The target is a putative transcriptional regulator from Bradyrhizobium, or possibly one domain of it. Its site combines helices and loops, and is bound in the models by a helical minibinder of 94 residues.

Target sequence: MKARALVAWNVRRIRVDRGIPQEQLAYDAGIDRSYMSGLERQSENPTIDLLDRLAETLGVHLSEFFVQPPKGAATPKTLPKGRKSPRLGSKKQ

Starting binder: SERELRRLEKKIAALEASDSPKLMEIYTAFAREALGALERELGSHPDTPRIRMYAMVYEAFKAEAGELVAANDLPRLKRLAKALVGLYDVVADQ

Predicted starting complex, target first:
Amino acid sequence: MKARALVAWNVRRIRVDRGIPQEQLAYDAGIDRSYMSGLERQSENPTIDLLDRLAETLGVHLSEFFVQPPKGAATPKTLPKGRKSPRLGSKKQ
Amino acid sequence: SERELRRLEKKIAALEASDSPKLMEIYTAFAREALGALERELGSHPDTPRIRMYAMVYEAFKAEAGELVAANDLPRLKRLAKALVGLYDVVADQ
Repeated sequence: MKARALVAWNVRRIRVDRGIPQEQLAYDAGIDRSYMSGLERQSENPTIDLLDRLAETLGVHLSEFFVQPPKGAATPKTLPKGRKSPRLGSKKQ
Repeated sequence: SERELRRLEKKIAALEASDSPKLMEIYTAFAREALGALERELGSHPDTPRIRMYAMVYEAFKAEAGELVAANDLPRLKRLAKALVGLYDVVADQ
């Protein structure tokens, strides 16, 4: 598994479990909002210093970002966000 | 080795099913074995900036493991064990 995928999955898991919107986490950690989005979409390569900042903000050890997902685990769900064009997918909740 | 980690994982599953009082001991052994496997795996790769980054993460996990074992903190040690597997999987995939 790629490190970006593991970090993205765990960051999303932790913030969703705590009910923290992605934008709120970015604000609290002092991280650019588009960079936070890219981190969860695996388009950014975070530094150790960035991960330490996230860990401090979330009050977790760095190791929480590397917890192996359960086999077959889906991407952690987030609070519903409005969609502009739901023609292919469902936005029922 | 990866075989040794899988063997310990099976022991853990059996002990958790019975809620065994030996769970702290076996998770300590698992963490130490996983750290050793991770160190060996890191040493098997060329010294690149990416491998050096994983080595820094490894040192942080090793320090955390020592703290959690000393504190007898089973819940957090269980989570660290999963993190050690995750990091090993990342490094082995290099």

The site includes target I48, the stretch from target H61 to Q68, and the target's N-terminus. Binder helices 3 and 4 lie against it. Residues below are the binder's unless assigned to the target. All structures are predicted, and every outcome is computed from them rather than measured.

## Round 1

M53->I + V57->D + F61->V alters helix 3, where M53 touches target I48, V57 touches target I48 and F66, and F61 touches target L62, S63 and F66. Set against the start, predicted binding is far inferior. No reliable complex emerges, plausibly because aspartate brings charge into a hydrophobic patch while valine covers less of it than phenylalanine.

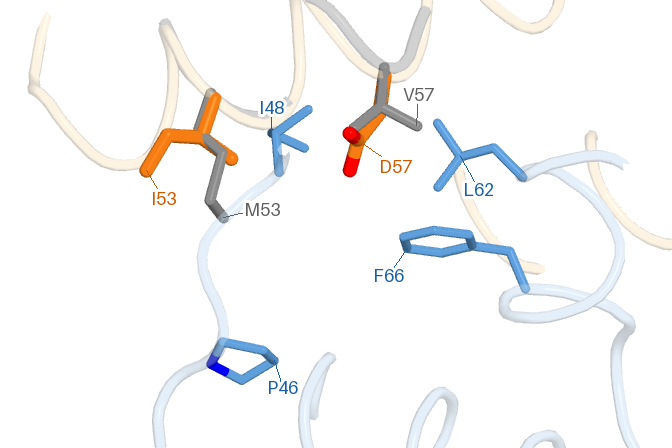
V57->D and M53->I on the starting pose near target P46, I48, L62 and F66, with old side chains gray, new ones orange and target residues blue. The close-ups each come from a single predicted structure, whose polar contacts are dashed; the description keeps to bonds found in a majority of the models.

## Round 2

F61->W + E64->P + L80->I replaces the same phenylalanine, a glutamate that touches target H61 and hydrogen-bonds to target S63, and a leucine grazing that serine. Predicted binding is greatly reduced, and the binder's placement is uncertain. Proline may disrupt helix 3, and tryptophan may be too bulky.

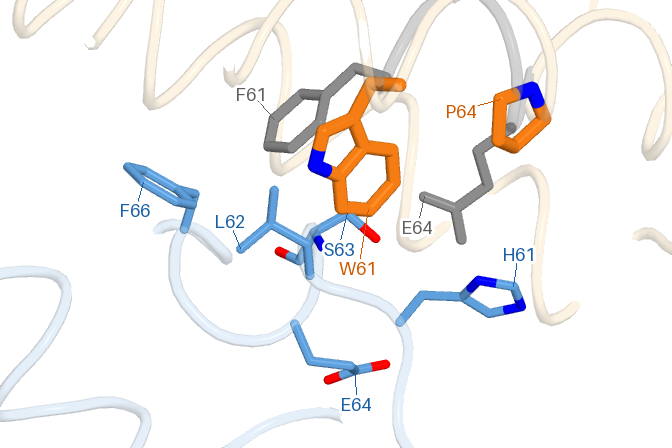
F61->W and E64->P on the starting pose, near target H61, S63 and F66.

## Round 3

E64->S + R79->W + K82->F removes three charges. E64 meets target H61 and S63, R79 forms a salt bridge with target E64, and K82 rests on target V67 while its backbone hydrogen-bonds to that of target Q68. Modelled affinity is severely compromised, with no dependable pose. Losing the salt bridge could contribute.

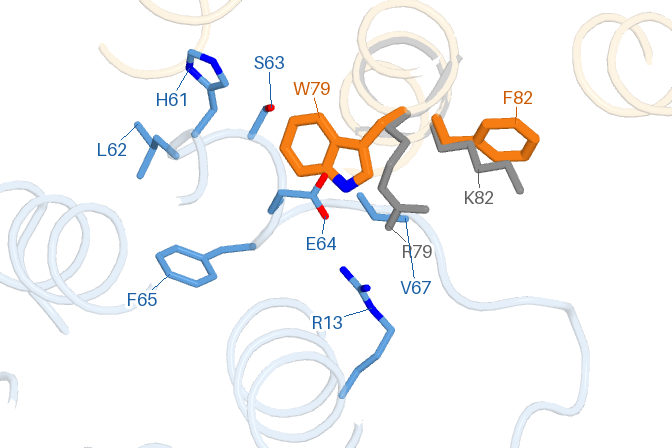
R79->W and K82->F on the starting pose, near target R13, E64 and V67.

## Round 4

E64->N + A83->V shortens the hydrogen-bond partner of target S63 and enlarges an alanine nestled against target S63, F66 and V67. The pair is likely a major setback. The binder cannot be placed reliably, perhaps because branched valine needs more room than this close approach allows.

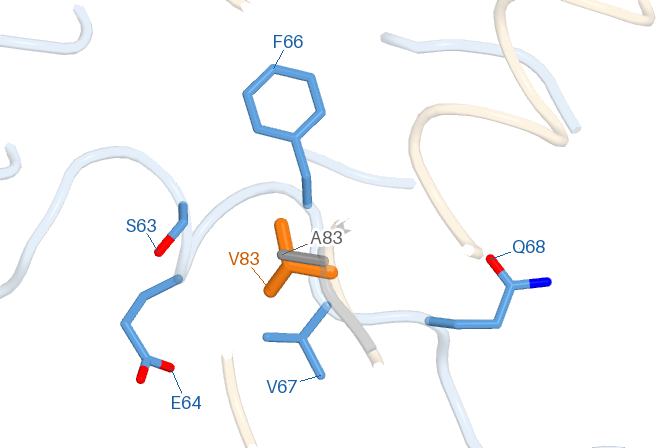
A83->V on the starting pose, near target S63, F66 and V67.

## Round 5

In E64->Q + V85->S + D89->L, the glutamate beside target H61 and S63 changes along with V85, which touches target Q68, and D89, which skims target M1 and Q68. The variant should bind less tightly than the start. Its pose is unresolved, leaving the cause unclear, though serine offers less nonpolar surface than valine.

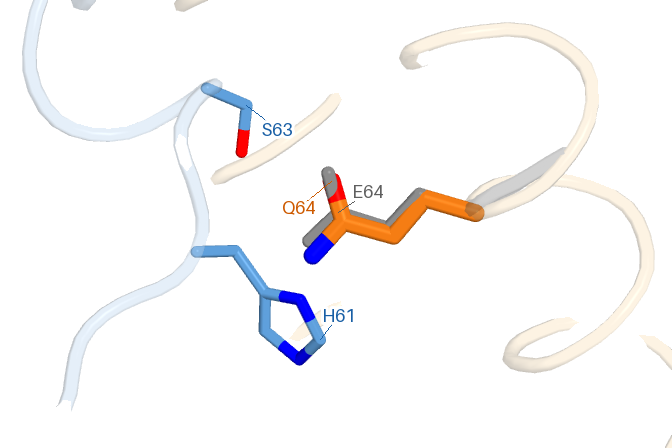
E64->Q on the starting pose, near target H61 and S63.

## Round 6

R76->T + D93->M replaces an arginine hydrogen-bonded to target H61 and an aspartate lightly touching target M1 and K2. Predicted binding is essentially unaffected, and the start is retained. T76 has no lasting contact and M93 only brushes target M1, while E9 gains a hydrogen bond to target Q68 and D89 settles against target M1. The arginine's bond appears dispensable.

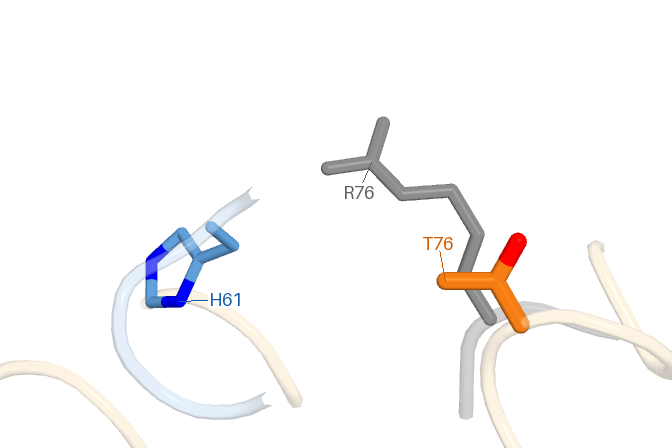
R76->T beside target H61.

## Round 7

E9->K + A60->S changes a helix 1 residue with no stable target contact and a helix 3 alanine grazing target L62. Against the start, computed binding is far superior, making this the best design so far.

K9 lies against target Q68, and S60 lightly touches target H61 and L62. D89 gains contact with target M1 and D93 a salt bridge with target K2, while R76 releases target H61. Closer engagement of the target's N-terminus may contribute, but neither substitution can be credited alone.

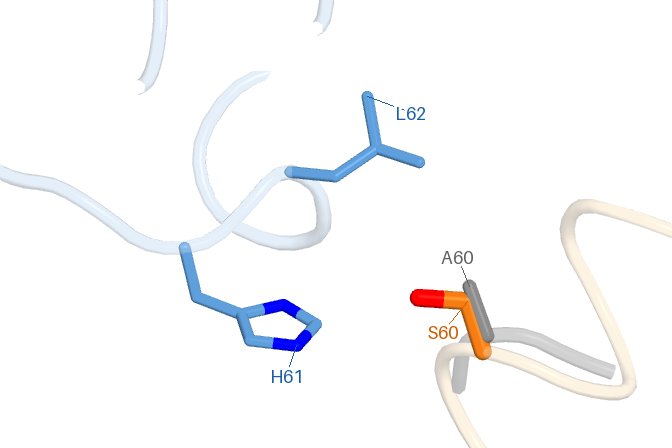
A60->S beside target H61 and L62.

## Round 8

K9->M + L87->M puts methionine at the contacts with target Q68 and F66, respectively. Predicted binding is reduced relative to round 7. M9 scarcely reaches target Q68. M87 still meets target F66, but V57 loses that ring and F61 loses target L62, suggesting that the neighboring hydrophobic packing loosens.

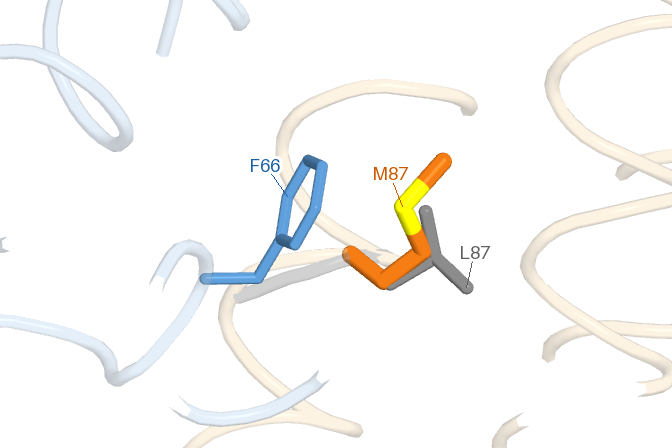
L87->M beside target F66.

## Round 9

V57->I + F61->M + K82->R changes two residues covering target I48, L62, S63 and F66, plus the lysine on target V67 and Q68. Modelled affinity is improved, and all three are carried forward.

I57 keeps target I48 and F66, while M61 keeps target S63 and F66 but gives up target L62. R82 retains the backbone hydrogen bond and shifts its packing from target V67 to Q68. A slightly larger side chain beside a more flexible one may fit the patch better, although the contacts do not establish this.

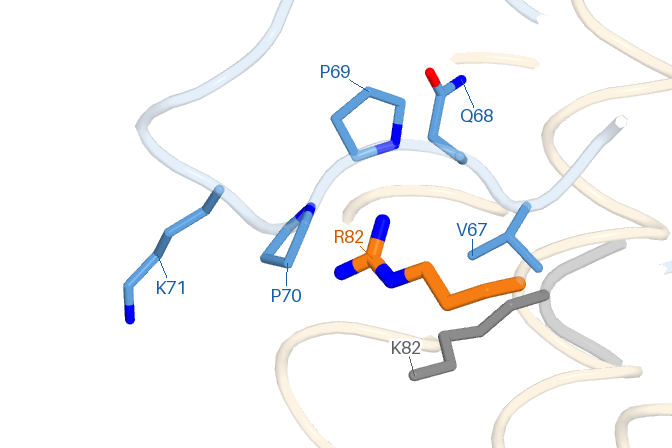
K82->R beside target V67 through K71.

## Round 10

E67->Y + A83->V alters a marginal contact with target H61 and the alanine against target S63, F66 and V67. It is likely a setback relative to round 9. Y67 makes no sustained contact, and V83 only grazes the alanine's partners. Helix 3 gains contacts with target L51, L62 and F66 but loses others with target A3 and I48, as though valine forces the binder to sit differently.

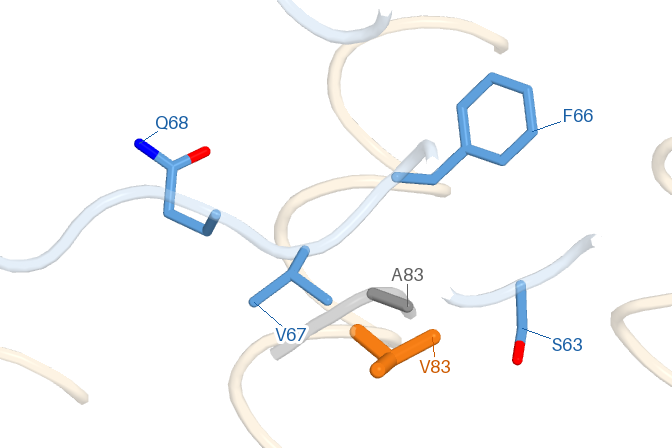
A83->V beside target S63, F66, V67 and Q68.

## Round 11

E64->Y + R82->E replaces the glutamate on target H61 and S63 and the arginine on target Q68. The variant should bind more tightly than the best design so far, and takes its place.

Y64 lies against target H61, E82 against target V67, and I57 now also reaches target L62. Both old hydrogen bonds, to target S63 and Q68, disappear. Better packing, possibly of the tyrosine ring against histidine, may outweigh them.

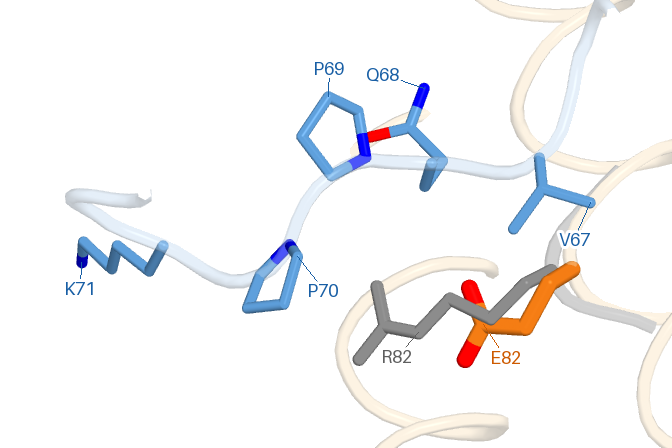
R82->E beside target V67 through K71.

## Round 12

In Y54->M + A83->L + D89->V, the tyrosine touches target A3, the alanine touches target S63, F66 and V67, and the aspartate hydrogen-bonds to target Q68 and the backbone of target M1. Predicted binding suffers greatly against round 11, and no trustworthy pose results. Leucine probably crowds the interface, and valine cannot supply the aspartate's hydrogen bonds.

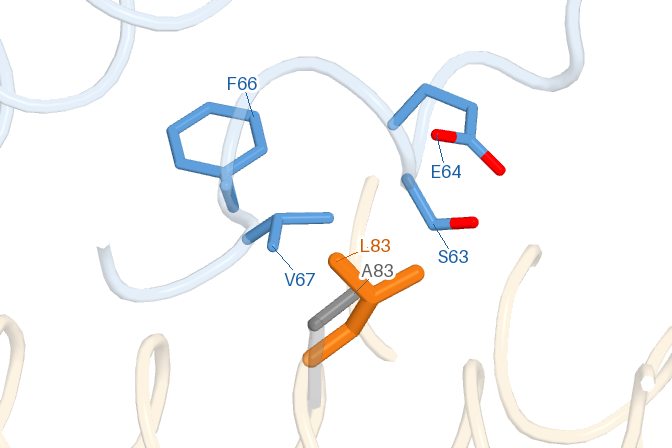
A83->L beside target S63, E64, F66 and V67.

## Round 13

R79->E + E82->D reverses the charge paired with target E64 and shortens the side chain on target V67. Compared with round 11, computed binding is far inferior.

E79 touches target E64 and V67, D82 hydrogen-bonds to the backbone of target Q68, and D89 loses its packing against target M1. Repulsion from target E64 is a likely cause, even though the former arginine sits near a like charge of its own, target R13.

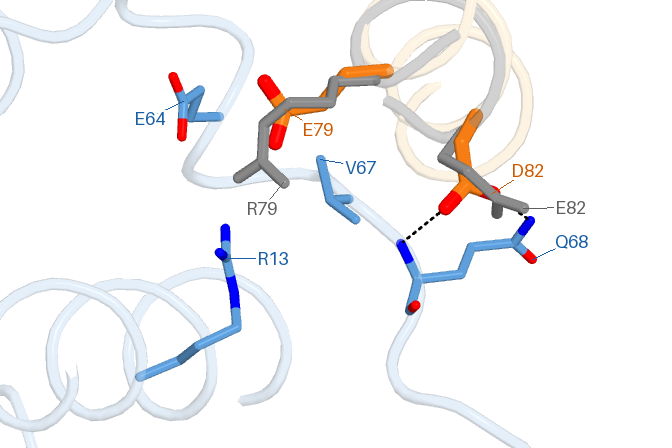
R79->E and E82->D beside target R13, E64, V67 and Q68.

## Round 14

I57->F + Y64->L changes the residue spanning target I48, L62 and F66 and the ring on target H61. Predicted binding is sharply reduced. F57 keeps its partners and adds target L51, and L64 still meets target H61, so the contacts do not explain the loss. Shape may matter more than reach here.

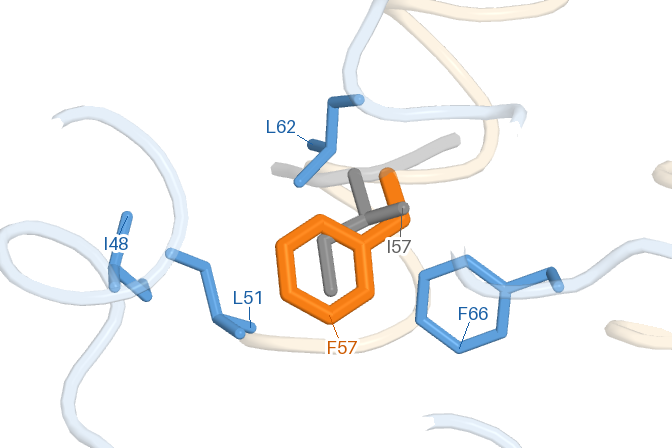
I57->F beside target I48, L51, L62 and F66.

## Round 15

S60->Y + G86->I enlarges a serine now hydrogen-bonded to target H61 and a glycine skimming target L6, F66 and Q68. Expected affinity is badly compromised, with no well-defined complex. Either larger side chain could hold its helix away from the target.

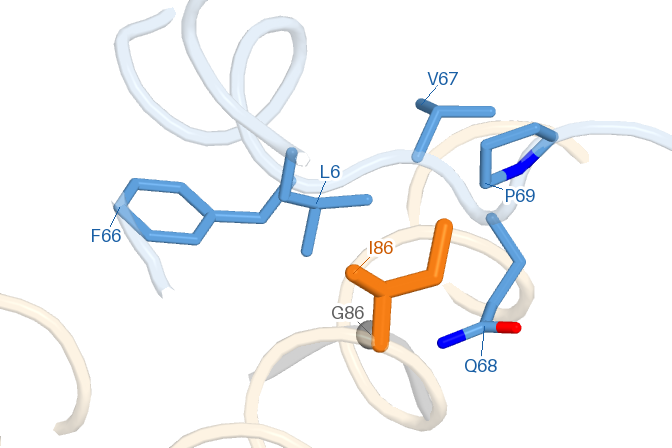
G86->I on the earlier design's pose, near target L6, F66 and Q68.

## Round 16

Y64->A + V85->H replaces the residues lying against target H61 and Q68, respectively. It is likely a large setback. A64 still touches target H61, but H85 hardly meets target Q68. I57 loses target L62, and D89 loses target M1, whose backbone bonds to D93 instead. Reduced packing at both substituted positions may unsettle the wider interface.

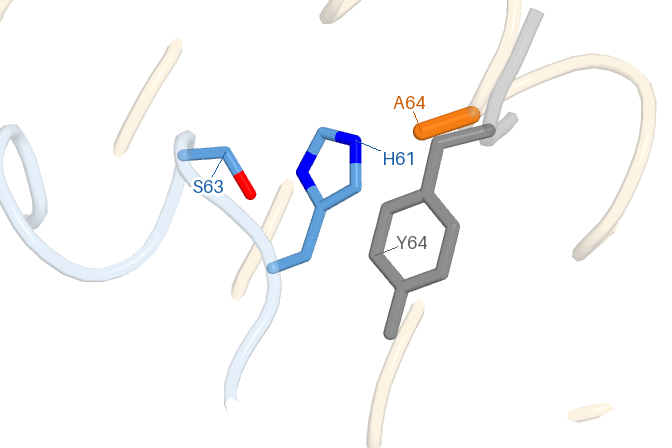
Y64->A beside target H61 and S63.

## Round 17

L38->I + A83->G changes a helix 2 residue without stable target contact and the alanine on target S63, F66 and V67. The variant should bind about as well as the best design so far, which is retained. I38 stays off the target, G83 only brushes the alanine's partners, and V85 loses target Q68. Position 83 seems to tolerate shrinking better than growth.

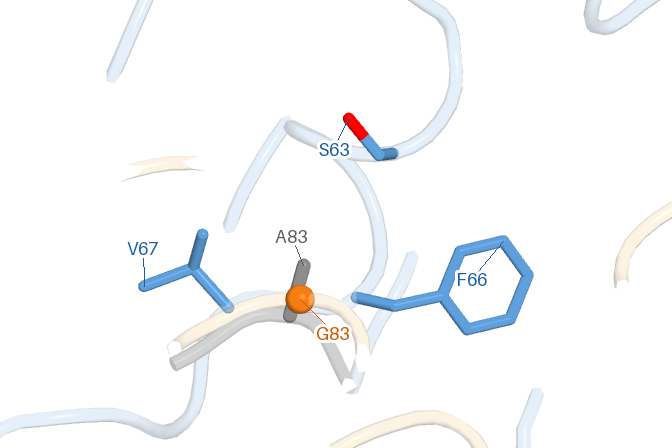
A83->G beside target S63, F66 and V67.

## Final design and target preferences

The overall best is the round 11 design, predicted to bind far better than the start. It carries E9->K + V57->I + A60->S + F61->M + E64->Y + K82->E.

Final binder: SERELRRLKKKIAALEASDSPKLMEIYTAFAREALGALERELGSHPDTPRIRMYAMIYESMKAYAGELVAANDLPRLKRLAEALVGLYDVVADQ

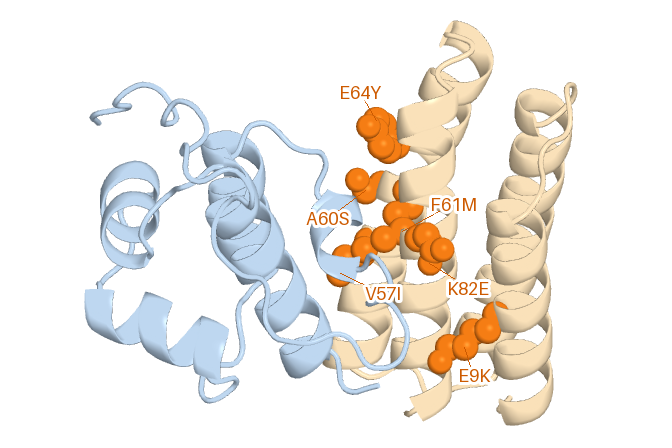
The final complex, with the target pale blue, the binder pale orange and side chains that differ from the start as orange spheres.

Because substitutions come in groups, preferences at single positions are inferences. The predictions favor a hydrophobic center, with I57, M61 and L87 around target F66, M56 and I57 on target I48, and Y54 and V90 on target A3. They favor small residues at 60, 83 and 86, where the helices appear to approach the target closely.

Around this center, they favor tyrosine at 64 against target H61, a positive charge at 79 for target E64, and K9 and V85 against target Q68. Acidic D89 and D93 engage target M1 and K2, while position 82 accommodates long side chains of either charge. The predictions argue against charge or an aromatic ring at 57, proline within helix 3, an acid at 79, and added bulk at 60, 83 or 86.